Substitutions in a minibinder against an Ancylobacter methyltransferase

The problem at this site is that charged and greasy groups sit side by side. On the target, a class I SAM-dependent methyltransferase from Ancylobacter, arginines lie among tryptophan, leucine, proline and valine, mostly on loops and strands, and a 63-residue helical minibinder had to fit that mixture. Nothing was measured in a lab: every structure and outcome came from a prediction model.

Target sequence: MEPHMTARERVLFENCLGRAGSYMEFGAGGSTLLADRLVKGPVYCVESDPAWIDKMRALASSTDYERRFIFADIGPTGRWGRPLKPQGEVDYGNYHEHIWNEIGRSFDLYLIDGRFRVACFCQALLRAGPDARLMVHDYRSRPHYHALETVAVAVSEVEDLTVFQRRTDASDERLRALIGDYGNVVD

Starting binder: MTDRELKREALDLLARGEKRGILSTEELNDFGYPVRYSGNRLNLESLYRELREDIDADDRRRQ

The predicted pose of the binder on its target:
Amino acid sequence: MEPHMTARERVLFENCLGRAGSYMEFGAGGSTLLADRLVKGPVYCVESDPAWIDKMRALASSTDYERRFIFADIGPTGRWGRPLKPQGEVDYGNYHEHIWNEIGRSFDLYLIDGRFRVACFCQALLRAGPDARLMVHDYRSRPHYHALETVAVAVSEVEDLTVFQRRTDASDERLRALIGDYGNVVD
Amino acid sequence: MTDRELKREALDLLARGEKRGILSTEELNDFGYPVRYSGNRLNLESLYRELREDIDADDRRRQ
């Protein structure tokens, strides 16, 4: 199983993983298996599709490093973990907000490649240390993601993979406003 | 394109995907409900884009 990335995007991703002491991602897949191999430290993965979680657990190597797979219950899911029920019938905050009740730490590196990417980014950034790197896949090609540039600065980019660091002037208030605005935007 | 027009176009893509045999019955049901009842234009746009790519990919295979 390979990451859903171009070869050039994968080079950037692997370089980031090789430097990380701890890693968290939203969205399970080939990126999870690559992180399992390359990250010498904790790896946490959030996923909305229980079948993908089961598949990742079966494929992940056995290591002494912490590997956690966290189910984000947004009801039945379709392709790419997309919720099939509309907002109001299921709490979409179960994906980007309430999973943090199960996560008692921060990470050096984050990948935002699942659902609710603007909300997930901002939720992670609220809890991340000042030197953390956050990667967003499909970033440049999706204009509604560009609101993140009000709270983060791109420090590297290859094709549609962008690596961010929190802006020094980004307020928690602005991050919470973005979570409010985008918390039900599934992309 | 208005929200109503976007919804109509997405439903049309579902019907075309069914006719071409590139979407399963489960996928038709799974996409149909969110397309009809999305309360958020960005979510509807995302569903439309995904369905459009399914059709475009099939068009390329048929060439």

All substitutions were in the binder, and each design was built on, and compared with, the best design so far. Only improvements were carried forward.

The first design made Y33I in helix 2, where the tyrosine rested on target P86 and hydrogen-bonded to target E89. The variant was predicted to be about as able to bind as before. Isoleucine only grazed target L84, suggesting that the tyrosine's contacts contributed little.

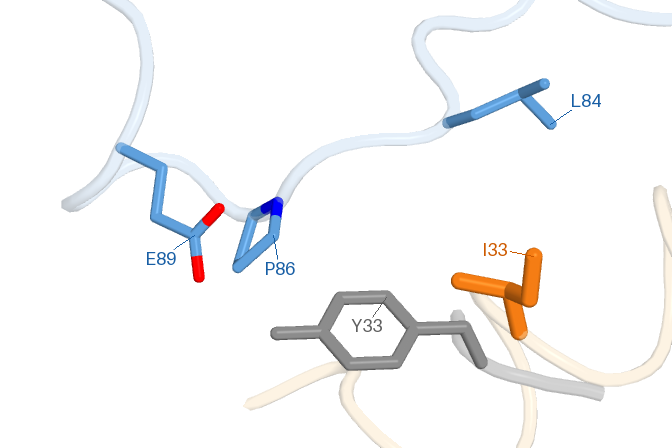
Y33I near target L84, P86 and E89, with the old side chain gray, the new one orange and target residues blue. In every panel, a dashed line is a polar contact in that particular model; the text follows the consensus of the predictions, so the two can differ.

Next came E27Q with Y37F, both in helix 2. E27 formed a salt bridge with target R79, while Y37 just brushed target P86. Per the model, binding moved sharply downward. The binder could not be placed reliably. Losing a negative charge beside an arginine is a plausible cause, but neither substitution was tested alone.

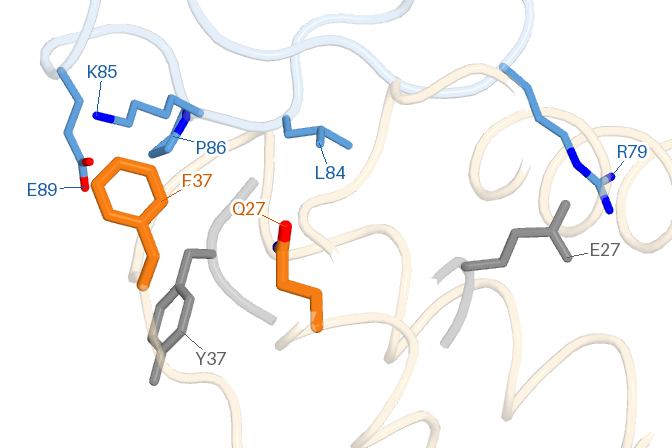
E27Q and Y37F, laid onto the earlier pose, with target R79, L84, K85, P86 and E89.

In helix 3, E50S replaced a glutamate that lay against target R79 and made salt bridges to it and target R82. With serine introduced, binding was expected to weaken. No dependable pose emerged, but a short, neutral side chain would presumably give up both ion pairs.

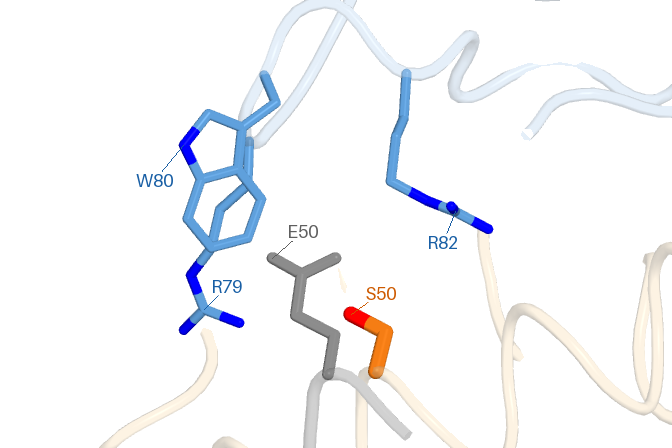
E50S with target R79, W80 and R82.

E50K swapped the same arginine-pairing glutamate for lysine. With it in place, the modelled binder fell far short of the best design so far. Its placement was uncertain, though a positive charge facing the target arginines would likely turn attraction into repulsion.

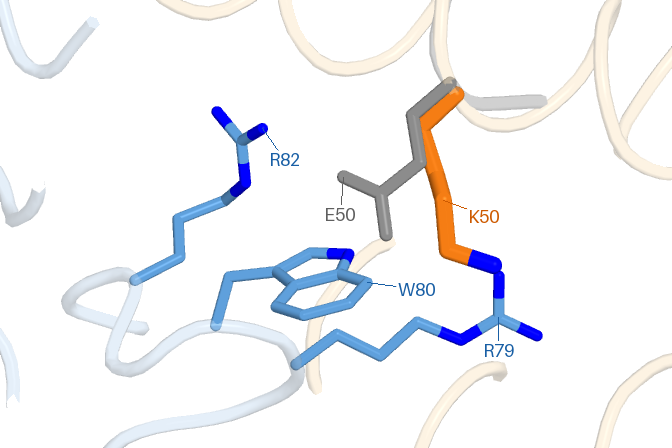
E50K, laid onto the earlier pose, with target R79, W80 and R82.

E50R put arginine where the glutamate had bridged target R79 and R82. According to the model, this greatly decreased binding, again without a trustworthy pose. Both positive residues fared worse than serine, which supports charge repulsion as the explanation.

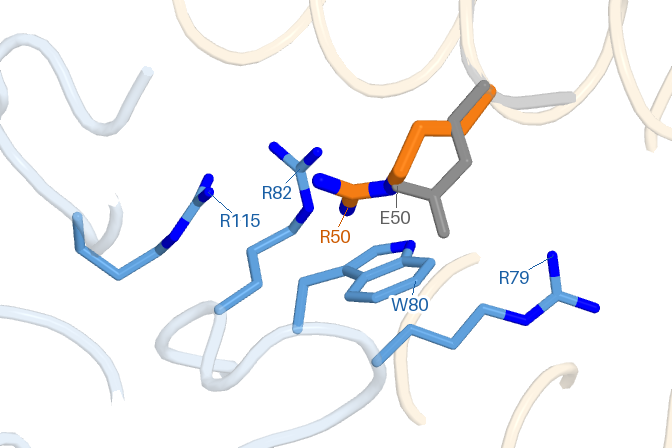
E50R, laid onto the earlier pose, with target R79, W80, R82 and R115.

P34L changed a helix 2 proline that scarcely reached target L84. The variant was predicted to be far better able to bind, and it became the best design so far. Leucine nestled against target R82, L84, K85 and P86, and binder Y33 gained packing against target E89. The larger hydrophobic side chain probably filled empty space, and removing a proline may also have steadied the helix.

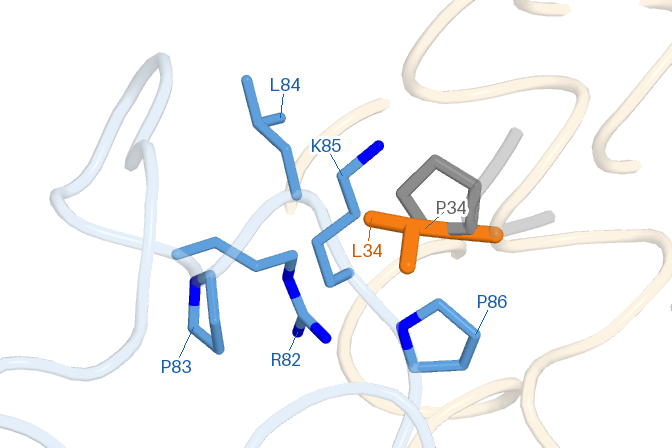
P34L with target R82, P83, L84, K85 and P86.

On that background, E50D shortened the glutamate, which now leaned on target W80 and paired with target R82 and R115. Computed binding moved upward, and the substitution was kept. Aspartate retained the W80 and R82 contacts but not R115, while binder F31 gained contact with target R82. A shorter acid may let the surfaces fit more closely while preserving the charge.

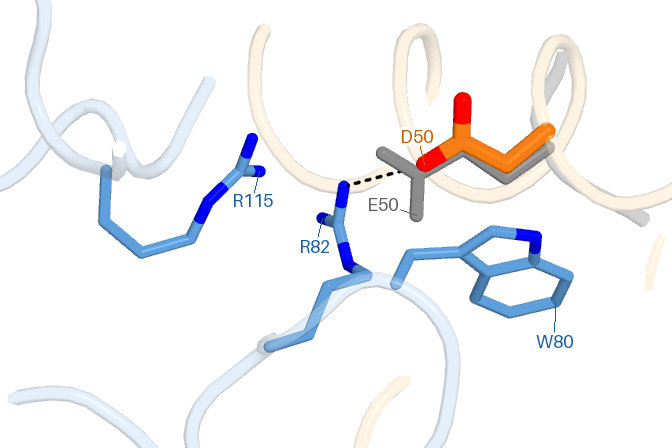
E50D with target W80, R82 and R115.

The next design combined E27F and N40L. E27 was paired with target R79, and N40, in a loop, lightly touched target Q87, N184 and V185. With both introduced, binding was expected to weaken greatly. Phenylalanine lay against target R79 and W80, and leucine packed against the asparagine's former neighbors. However, binder F31 lost its hold on R79 and W80, and the backbone of binder I22 lost a hydrogen bond to R79. The new ring may have displaced F31, though either substitution could be responsible.

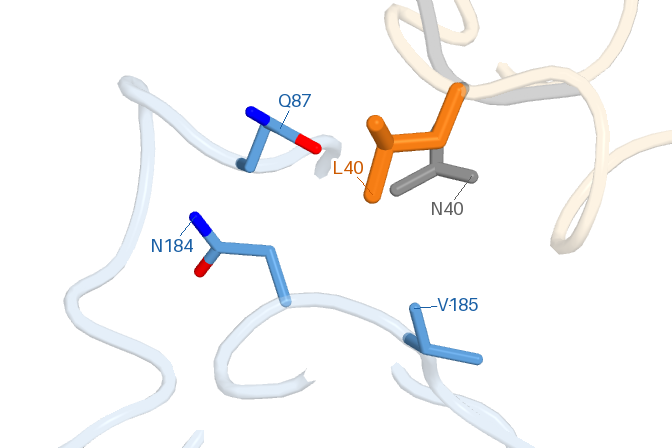
N40L with target Q87, N184 and V185.

D30E and L34M came together in helix 2, where D30 touched target L84 and L34 covered target L84, K85 and P86. In the prediction, this binder underperformed the best design so far. Both new residues kept those partners, and E30 added a salt bridge to target K85. Elsewhere, binder E27 traded its salt bridge with target R79 for a hydrogen bond to that residue's backbone, and binder F31 and Y33 lost some packing. The longer side chains may have shifted the helix, but the contacts give no clear cause.

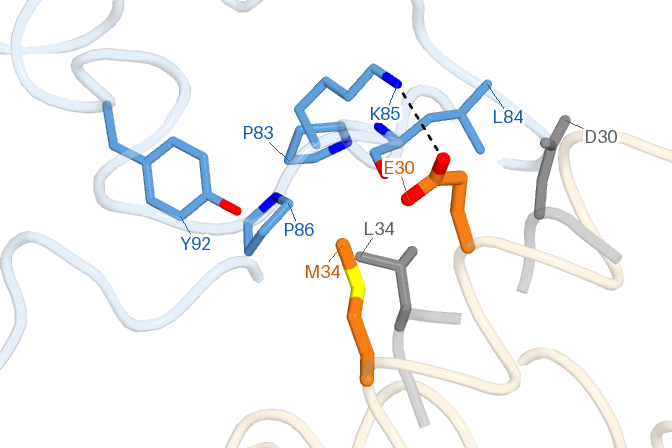
D30E and L34M with target P83, L84, K85, P86 and Y92.

E27D was paired with F31I. E27 bridged to target R79, while F31, also in helix 2, sat among target G78, R79, W80, R82 and L84. According to the model, binding was essentially unaffected. Aspartate kept the salt bridge and isoleucine still reached R79 and W80, although binder Y33 lost its contacts with target P86 and E89. Conserving an acid and a hydrophobe was apparently enough.

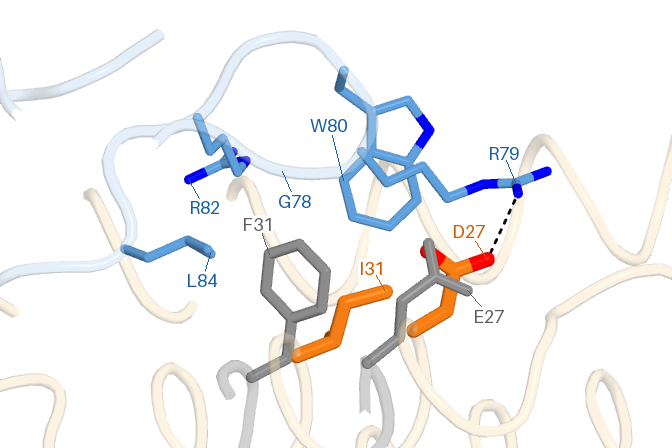
E27D and F31I with target G78, R79, W80, R82 and L84.

D30A trimmed the aspartate lying against target L84. The variant was predicted to bind about equally well and was not kept. Alanine still touched L84, so the carboxylate seemed dispensable. Binder E27 again moved from its salt bridge to the backbone of target R79, and binder F31 lost contact with target R79 and W80, with no evident net cost.

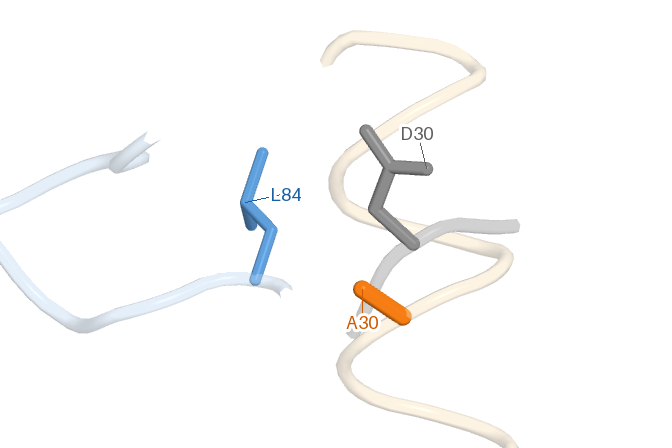
D30A with target L84.

Another design joined E27W to R49K. E27 paired with target R79, while R49, in helix 3, formed a salt bridge with target D187 and lay against the like-charged target R142. Modelled binding dropped steeply. Tryptophan rested on R79, which lost its contacts with binder I22, L23 and F31, and lysine found no lasting partner, though binder S46 gained a hydrogen bond to D187. Crowding at position 27, the lost ion pair at 49, or both could explain it.

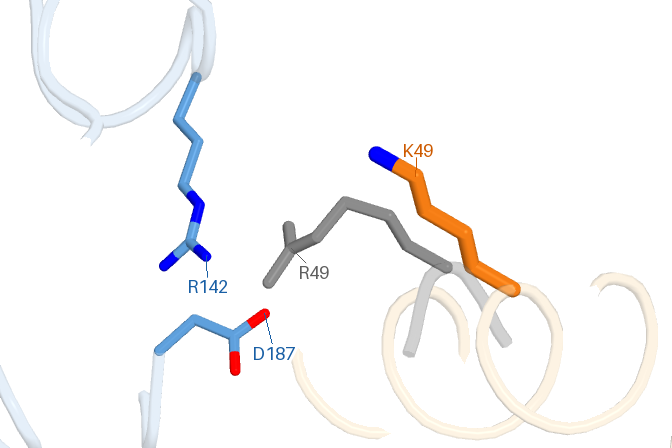
R49K with target R142 and D187.

F31K replaced the ring seated among target G78, R79, W80, R82 and L84. With lysine introduced, binding was expected to be much weaker. K31 made no stable contact, and binder I22, L23 and E27 lost interactions with target R79. The likely reason is that this spot is both hydrophobic and flanked by arginines, a poor home for a positive charge.

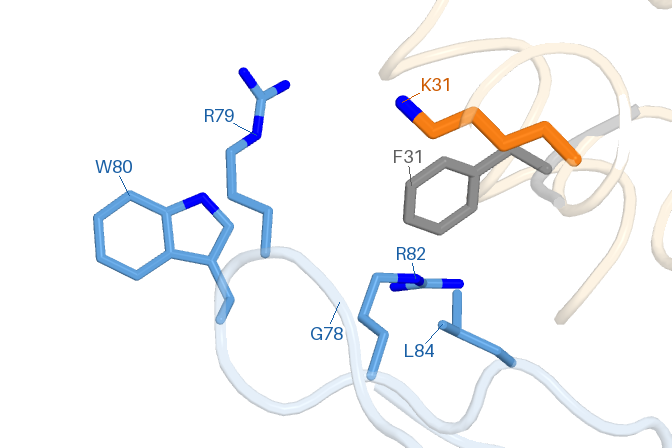
F31K with target G78, R79, W80, R82 and L84.

D30A was then tried with L44V. D30 touched target L84, whereas L44, in helix 3, had no consistent target contact. With both in place, the modelled binder outperformed the best design so far, and both were kept. Alanine stayed on L84, and valine likewise made no steady contact. Binder I22, L23 and E27 gained packing against target R79, W80 and G78 respectively, while the E27 salt bridge and some other contacts disappeared. Since D30A alone was neutral, L44V or the combination probably made the difference, perhaps by adjusting how the binder's helices pack. Direct contacts do not explain it.

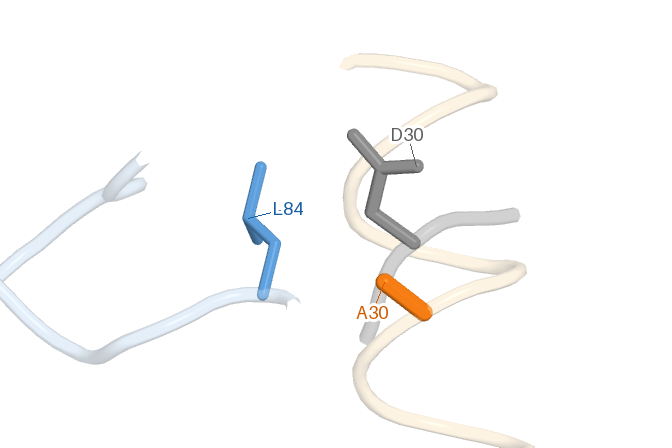
D30A with target L84.

D54Y replaced a helix 3 aspartate that formed a salt bridge with target R79 and both touched and hydrogen-bonded to target W80. According to the model, binding stayed about the same. Tyrosine packed against both residues and hydrogen-bonded to R79. Binder E27 regained its salt bridge, while binder I22 and L23 lost packing, so gains and losses may have cancelled.

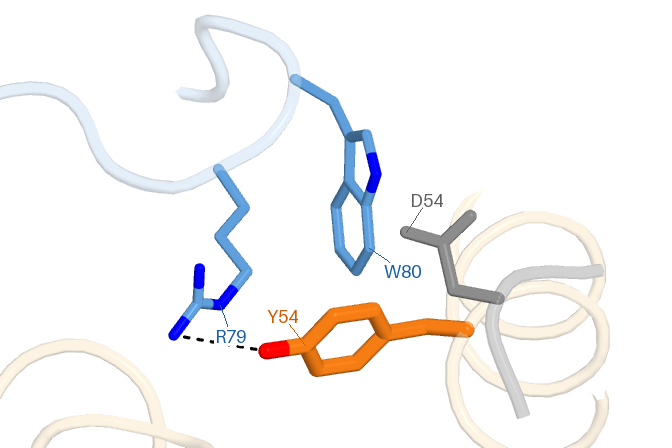
D54Y with target R79 and W80.

The best design overall carried D30A, P34L, L44V and E50D. It was predicted to bind far better than the start, with a confidently modelled interface.

Final binder: MTDRELKREALDLLARGEKRGILSTEELNAFGYLVRYSGNRLNVESLYRDLREDIDADDRRRQ

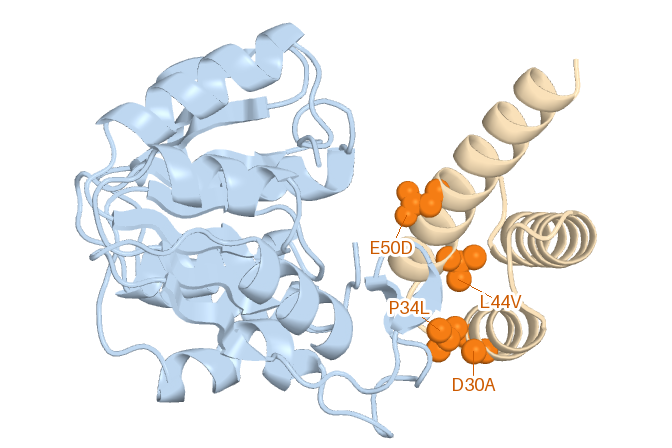
The final complex, with the target pale blue, the binder pale orange and the side chains changed by D30A, P34L, L44V and E50D as orange spheres.

For this target, the predictions favor hydrophobic packing from helix 2, with acids placed near the target arginines. That means leucine at binder position 34, by target P86, and a hydrophobe at 31, against target W80. Phenylalanine served there, and isoleucine was tolerated alongside E27D. Binder position 50 favors an acid facing target R82, with aspartate preferred. An acid also looks safest at 27, although that position was never changed alone and its salt bridge proved expendable in the models. Binder positions 30, 33 and 54 each tolerated a quite different side chain.

In helix 3, binder L42 packed against target H144 and V185, N43 hydrogen-bonded to the target backbone at N184 and V186, S46 hydrogen-bonded to target R82, and R49 paired with target D187. None was varied alone, so keeping them is simply the cautious choice. The predictions argue against positive charge at binder positions 31 and 50, serine at 50, proline at 34 and, less certainly, large aromatics at 27.